# Substitutions in a minibinder against a Thermococcus Mrr domain protein

The target is a type IV restriction endonuclease Mrr domain-containing protein from Thermococcus.

Target sequence: MPRRRGKGSGFEKRVTSRYRKGGYRVKRNVVGKRNGRRYEIDAIIERGKERYPTEIKGGKQILTASQILAVYKKLSYRKGIPTLILGPNVKLTNPAKKIAKEKGLRIKRITR

Starting binder sequence: EPIPPHDKSIMAVVRHEGKERYFTAYFRNGKPVGFRFDNAPPELSEEFREALKDVSYEDFERAVREFFKERGIEVLEIVVDE

Co-folded model of the target and the binder:
């Protein structure tokens, strides 16, 4: 079943398209189930032995520690290195940065 | 042509001759260990490799922007690690 689309769907498509054109294999909108509950992640980005279950955040927003922890937990259900791709105007609070580092969440930033 | 072991990467996306072109560098301990080029002319790709092969991770984004600016090539975005 498709998830509800929110803000950033077009950004997710552009980011994943650029990764594909950059030589990565990308599966978008990957659905899974854990403890009877459905979850969806934005993409799995892979190449060779690299595998990145990935969430993509665009627009102008500030991510809190609880949001980062939830992202990490969801991505960790999948094999690979949990990855968060940030658009240029997404910020993390200081506690969110600390949690990301403690958990080893791979953070990529798109700059302009 | 396997991607070498690395701990960071930088991917530059540029508009050149009406096309999006992809230049990726891989780093280990702050030093470039490999490059990948997708949809990029071989001559430009080799110029990129030669110009940037000894540039550290911390200087790399700036050096990439200068490389393309000098050639009149628009940088659309650069993806870095945080």
């Amino acid at each position: 079943m498709p998830r509800r689309r929110g803000k950033g769907s077009g950004f997710e498509k552009r980011v994943t398209s650029r990764y594909r054109k950059g030589g990565y294999r990308v599966k978008r909108n990957v659905v899974g189930k854990r403890n009877g509950r459905r979850y969806e992640i934005d993409a799995i980005i892979e190449r060779g032995k690299e595998r990145y279950p990935t969430e993509i955040k665009g627009g102008k927003q500030i991510l809190t520690a609880s949001q980062i922890l939830a992202v990490y937990k969801k991505l960790s259900y999948r094999k690979g290195i949990p990855t968060l791709i940030l658009g240029p105007n997404v910020k993390l609070t200081n506690p969110a940065k600390k949690i990301a580092k403690e958990k080893g969440l791979r953070i990529k930033r798109i700059t302009r | 042509e396997p991607i070498p072991p690395h701990d960071k990467s930088i991917m530059a996306v540029v508009r050149h001759e009406g096309k999006e072109r992809y230049f990726t560098a891989y780093f280990r301990n702050g030093k470039p260990v490999g490059f990948r080029f997708d949809n990029a002319p071989p001559e430009l790709s080799e110029e990129f490799r030669e110009a940037l092969k000894d540039v550290s991770y911390e200087d790399f984004e700036r050096a990439v922007r200068e490389f393309f600016k000098e050639r009149g090539i628009e940088v659309l975005e650069i993806v870095v690690d945080e």

All structures and binding outcomes here are computer predictions, not measurements.

## Serine 9 to aspartate, arginine 36 to methionine

In the starting binder, our initial reference, Ser9 hydrogen-bonds to target Lys108, and Arg36 lies against the like-charged target Arg47. In our computational screen, these substitutions are predicted to weaken binding greatly. The model cannot place the binder reliably, and neither change can be singled out.

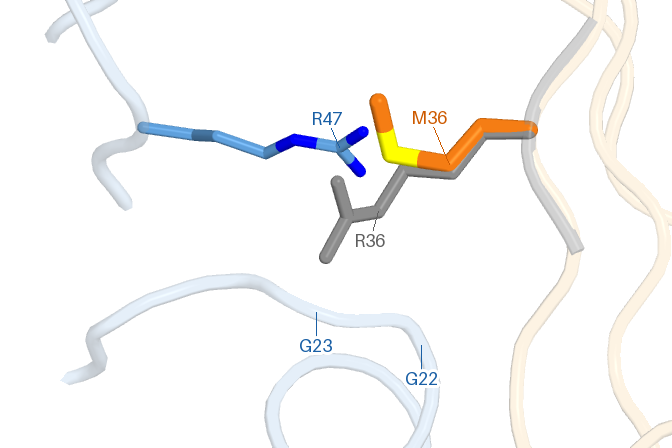
Arginine 36 to methionine, overlaid on the earlier pose near target Gly22, Gly23 and Arg47, with the old side chain gray, the new one orange and target residues blue. The close-ups each come from a single predicted structure, whose polar contacts are dashed; only those that persist from model to model count as bonds in the text.

## Glutamate 77 to arginine, valine 80 to serine

On the binder's fourth strand, Glu77 forms a salt bridge with target Arg18, and Val80 pairs backbones with target Arg109. The bottom line is much poorer predicted binding. The binder docks differently, with Arg77 grazing target Pro88 and Ser80 holding no lasting contact. Charge repulsion from target Arg18 may contribute.

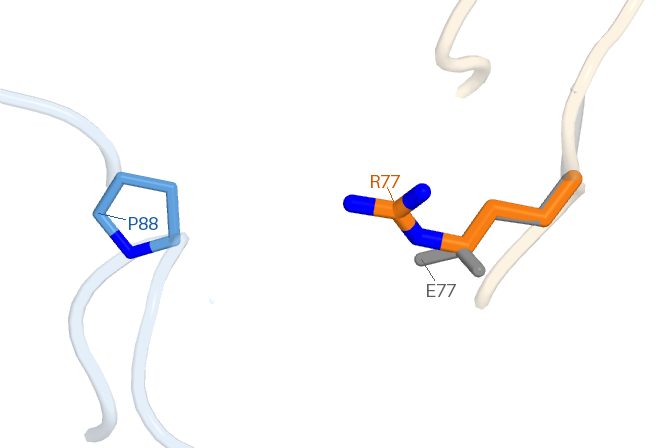
Glutamate 77 to arginine near target Pro88, with the old binder overlaid on the new pose.

## Isoleucine 78 to methionine

Binder Ile78, on the same strand, hydrogen-bonds through its backbone to target Thr111. The predicted direction of binding is sharply upward, and this design becomes the reference. Met78 keeps the backbone pairing and adds no contact, so the contacts do not explain the gain.

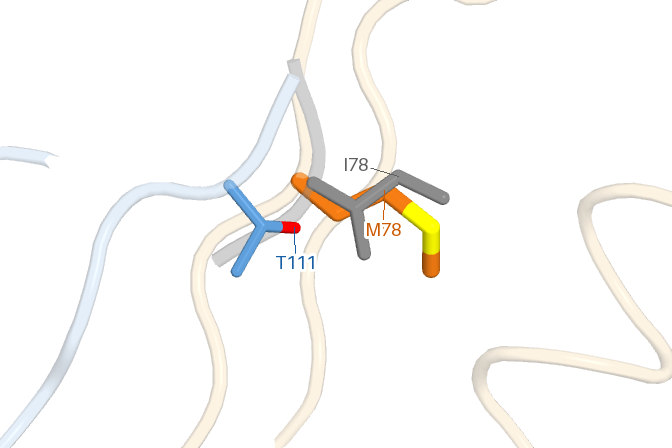
Isoleucine 78 to methionine beside target Thr111.

## Glutamate 61 to arginine, leucine 76 to phenylalanine

Glu61, on the binder's second helix, hydrogen-bonds to target Thr111, while Leu76 brushes target Arg18 and Arg112. For this variant, binding is expected to deteriorate. Phe76 settles against target Arg18, but both Arg61 and binder Arg65 lack the earlier hydrogen bonds to target Thr111. That loss may outweigh the added packing.

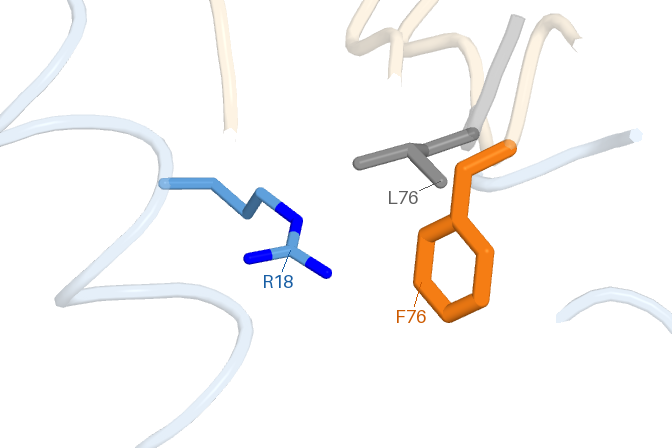
Leucine 76 to phenylalanine beside target Arg18.

## Valine 79 to tryptophan, glutamate 82 to tyrosine

Binder Val79 rests against target Tyr19 and Lys108. The terminal Glu82 pairs backbones with target Ile107 and forms a salt bridge with target Arg109. With both replaced, the modelled grip is greatly loosened, and no reliable docking emerges. Crowding by tryptophan or loss of the acid could be responsible.

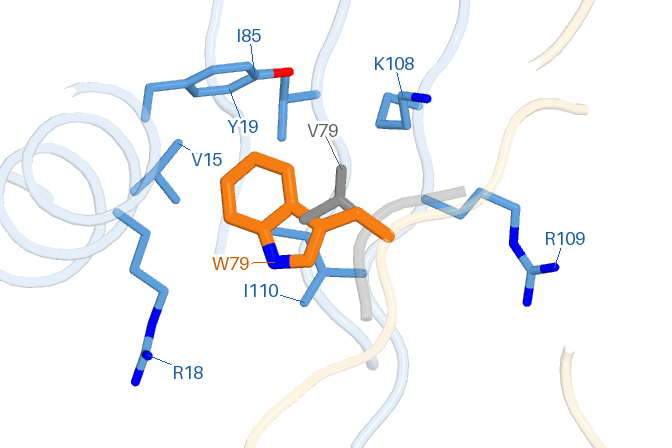
Valine 79 to tryptophan among target residues including Tyr19, Lys108 and Ile110.

## Histidine 6 to phenylalanine, valine 79 to isoleucine

Binder His6, in a loop, hydrogen-bonds to target Glu50, and Val79 touches target Tyr19 and Lys108. The screen predicts stronger binding, and both substitutions enter the reference. Phe6 lies against target Glu50, which now hydrogen-bonds to binder Tyr26. Ile79 also reaches target Ile110. Its extra carbon plausibly fills space there, though the credit cannot be divided.

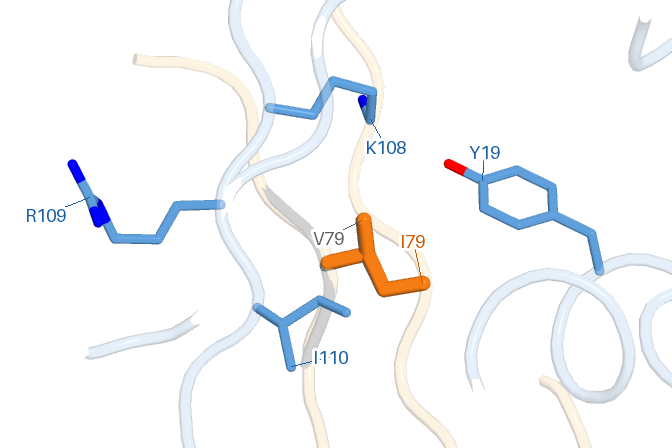
Valine 79 to isoleucine among target Tyr19, Lys108, Arg109 and Ile110.

## Tyrosine 26 to valine

Tyr26, on the binder's second strand, hydrogen-bonds to target Tyr24 and Glu50. The upshot is that predicted binding is essentially unaffected, and the reference stands. Val26 makes no persistent contact, suggesting that those hydrogen bonds add little.

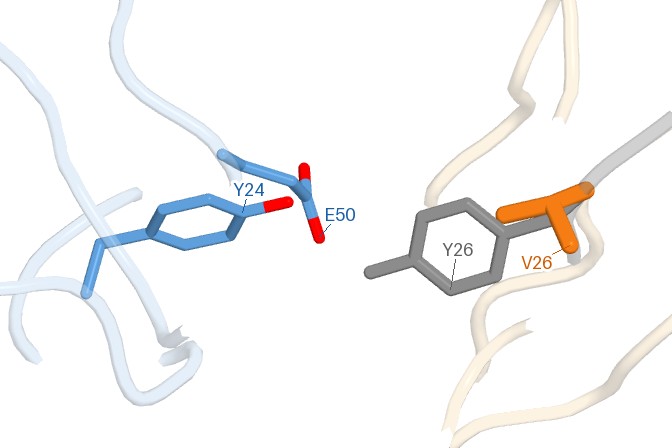
Tyrosine 26 to valine near target Tyr24 and Glu50.

## Phenylalanine 6 to glutamine, tyrosine 26 to histidine

Binder Phe6 and Tyr26 both touch target Glu50, and Tyr26 also bonds to target Tyr24. Predicted binding moves in neither direction, so the reference stays. Gln6 shifts to target Ile81, His26 only skims the old partners, and binder Asp7 gains a backbone hydrogen bond to target Arg106. This region seems adaptable.

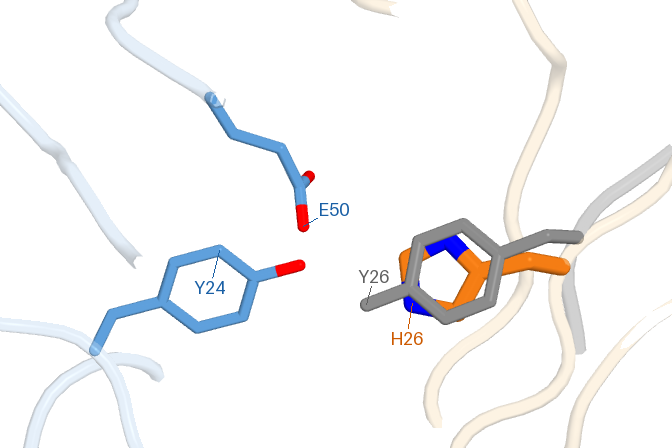
Tyrosine 26 to histidine near target Tyr24 and Glu50.

## Glutamate 77 to phenylalanine

Binder Glu77 forms salt bridges with target Arg14 and Arg18 and touches target Ile110. For this variant, binding is expected to decline. Phe77 contacts target Arg18 and Ile110 but cannot pair with a charge. As the arginine variant also hinted, this basic patch appears to prefer an acid.

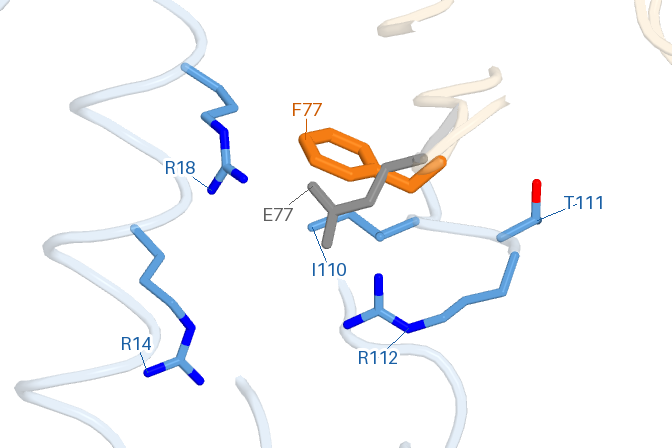
Glutamate 77 to phenylalanine near target Arg14, Arg18 and Ile110.

## Tyrosine 22 to serine, aspartate 81 to tyrosine

Binder Tyr22 covers Arg18, Lys21 and Gly22 on the target helix, while Asp81 forms salt bridges with target Arg106 and Lys108. Altered at both sites, the binder has a far looser predicted grip and no dependable placement. Losing either the broad ring or the negative charge could explain this.

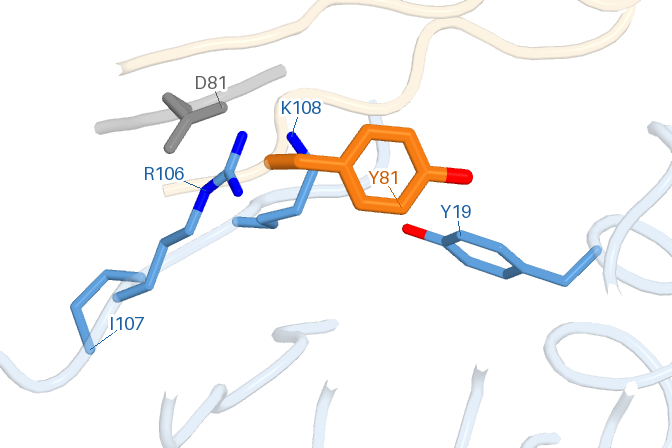
Aspartate 81 to tyrosine, overlaid on the earlier pose near target Tyr19, Arg106, Ile107 and Lys108.

## Tyrosine 26 to tryptophan, methionine 78 to valine

Binder Tyr26 bonds to target Tyr24 and Glu50, and Met78 pairs backbones with target Thr111. These substitutions are computed to weaken binding. Trp26 leans on target Arg47, and Val78 keeps the pairing. Suspicion falls on losing methionine, since valine resembles the less favorable isoleucine, but tryptophan may also contribute.

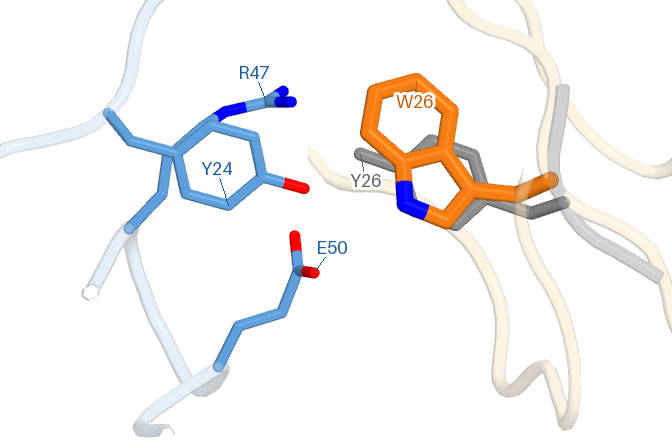
Tyrosine 26 to tryptophan near target Tyr24, Arg47 and Glu50.

## Tyrosine 26 to arginine

This design replaces only binder Tyr26, the partner of target Tyr24 and Glu50. The net result is about the same predicted binding, and the reference is retained. Arg26 forms a salt bridge with target Glu50 but sits near target Arg47, so attraction and repulsion may cancel.

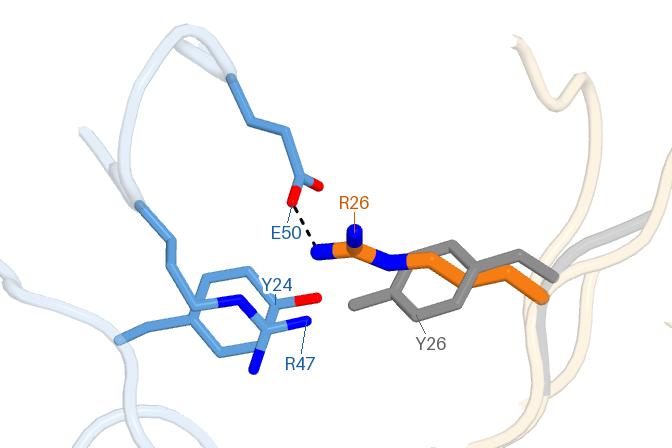
Tyrosine 26 to arginine near target Tyr24, Arg47 and Glu50.

## Tyrosine 26 to phenylalanine, isoleucine 79 to glutamate

Binder Tyr26 bonds to target Tyr24 and Glu50, while Ile79 nestles among target Tyr19, Lys108 and Ile110. Predicted binding heads steeply downward. Phe26 hardly reaches target Glu50. Glu79 hydrogen-bonds to target Tyr19 but loses contact with Lys108. Given the tolerance at position 26, the likelier cause is a charge placed in a largely nonpolar site.

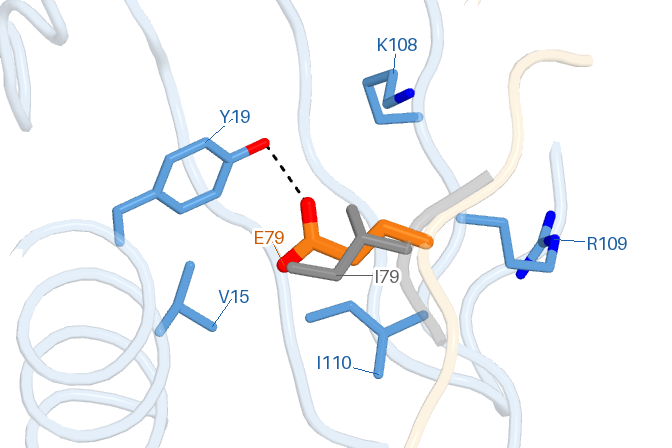
Isoleucine 79 to glutamate among target residues including Tyr19, Lys108 and Ile110.

## Serine 9 to proline

Ser9, on the binder's first strand, hydrogen-bonds to target Arg106 and Lys108. For the proline variant, binding is expected to deteriorate severely. Only the backbone bond to target Lys108 survives, and binder Phe6 leaves target Glu50. The missing hydroxyl probably matters, and proline may also distort the strand.

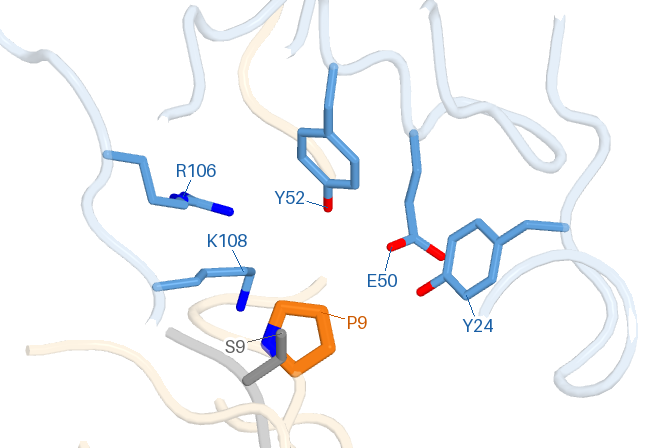
Serine 9 to proline near target residues including Glu50, Arg106 and Lys108.

## Aspartate 38 to valine, serine 56 to proline

Asp38, on the binder's third strand, touches target Gly22 and forms a salt bridge with target Arg47. Ser56, in a loop, has no regular target partner. The modelled grip tightens, and this design becomes the reference. Val38 retains only the contact with target Gly22, and Pro56 stays clear of the interface. Valine may suit the strand, or proline may stiffen the loop, but the contacts offer no explanation.

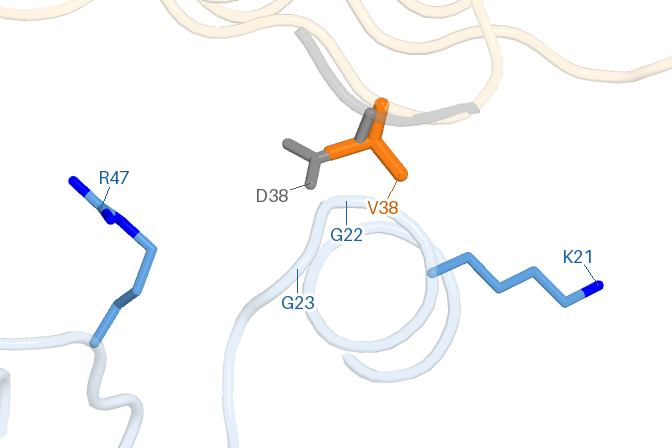
Aspartate 38 to valine near target Lys21, Gly22, Gly23 and Arg47.

## Methionine 78 to leucine, isoleucine 79 to glutamate

Binder Met78 pairs with the backbone of target Thr111, and Ile79 contacts target Tyr19, Lys108 and Ile110. The screen predicts much weaker binding. Leu78 preserves the pairing, while Glu79 again bonds to target Tyr19 and loses Lys108. This strengthens the case against glutamate here, although it has not been tested alone.

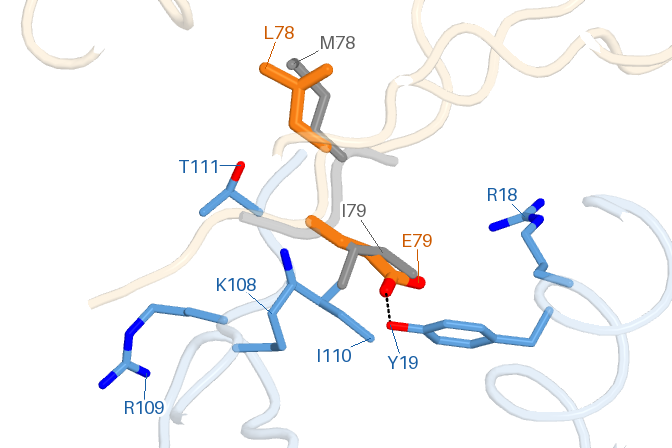
Isoleucine 79 to glutamate and methionine 78 to leucine near target Tyr19, Lys108, Ile110 and Thr111.

## Isoleucine 3 to serine

Ile3, in the binder's opening loop, just brushes target Arg47. On balance, predicted binding is unaffected, and the reference stands. Ser3 has no stable target contact, so this position appears peripheral.

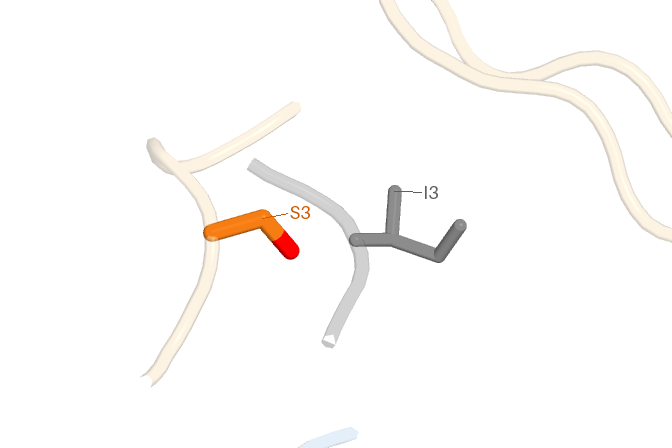
Isoleucine 3 to serine, with the old binder overlaid on the new pose and no target residue close enough to draw.

## Valine 38 to threonine, glutamate 82 to leucine

Binder Val38 touches target Gly22, while Glu82 pairs with target Ile107 and forms a salt bridge with target Arg109. The predicted trend in binding is downward. Thr38 takes over binder Arg36's hydrogen bond to the target Gly22 backbone. Leu82 keeps the pairing and packing but forfeits the salt bridge, a plausible though unisolated cause.

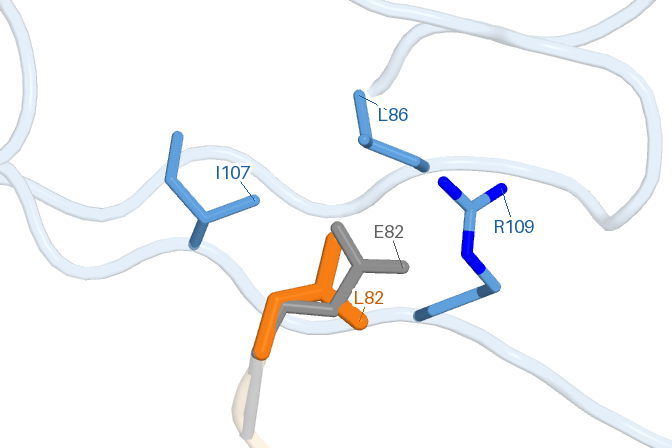
Glutamate 82 to leucine near target Leu86, Ile107 and Arg109.

## Valine 80 to leucine, glutamate 82 to leucine

Binder Val80 and Glu82 pair backbones with target Arg109 and Ile107, respectively. For this variant, binding is expected to worsen greatly. The binder shifts, leaving Leu80 without a lasting partner and Leu82 against target Tyr19 and Tyr24. Leu82 kept its pairing in the previous design, so losing the strand-favoring valine may be what tips the balance.

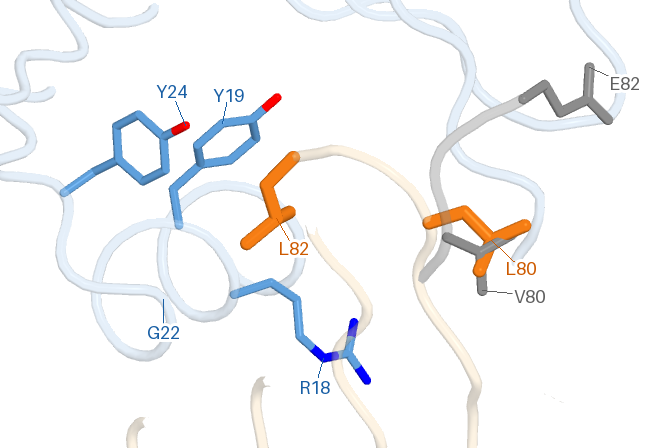
Glutamate 82 to leucine and valine 80 to leucine near target Arg18, Tyr19, Gly22 and Tyr24, with the old binder overlaid on the new pose.

## The best design and what this target wants

The best design carries histidine 6 to phenylalanine, aspartate 38 to valine, serine 56 to proline, isoleucine 78 to methionine and valine 79 to isoleucine. It is predicted to bind far better than the starting binder, with a confidently modelled interface.

Final binder sequence: EPIPPFDKSIMAVVRHEGKERYFTAYFRNGKPVGFRFVNAPPELSEEFREALKDVPYEDFERAVREFFKERGIEVLEMIVDE

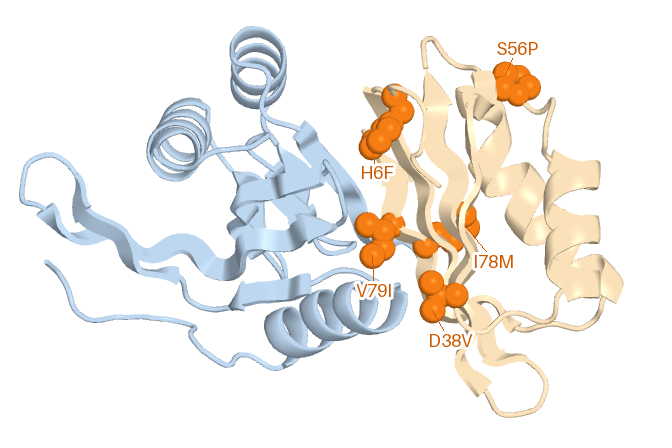
The whole final complex, with the target pale blue, the binder pale orange and side chains that differ from the start as orange spheres.

The predictions favor a binder whose residues 78, 80 and 82 pair backbones with target Thr111, Arg109 and Ile107. Along this stretch they favor methionine at 78, a moderately sized hydrophobic side chain such as isoleucine at 79, and valine at 80. Acids at binder positions 77, 81 and 82 complement the target's arginines and lysine, with the clearest evidence at 77.

Around that strand, the predictions support keeping binder Ser9 for its hydrogen bonds and, less directly, Tyr22 against the target helix and Glu61 at target Thr111. Binder Val38 and Pro56 are favored as a pair, while positions 3, 6 and 26 appear tolerant.

The predictions argue against proline at binder position 9 and against removing the acid at 77. From paired substitutions, they also caution against glutamate or tryptophan at 79 and against replacing Val80 or Glu82.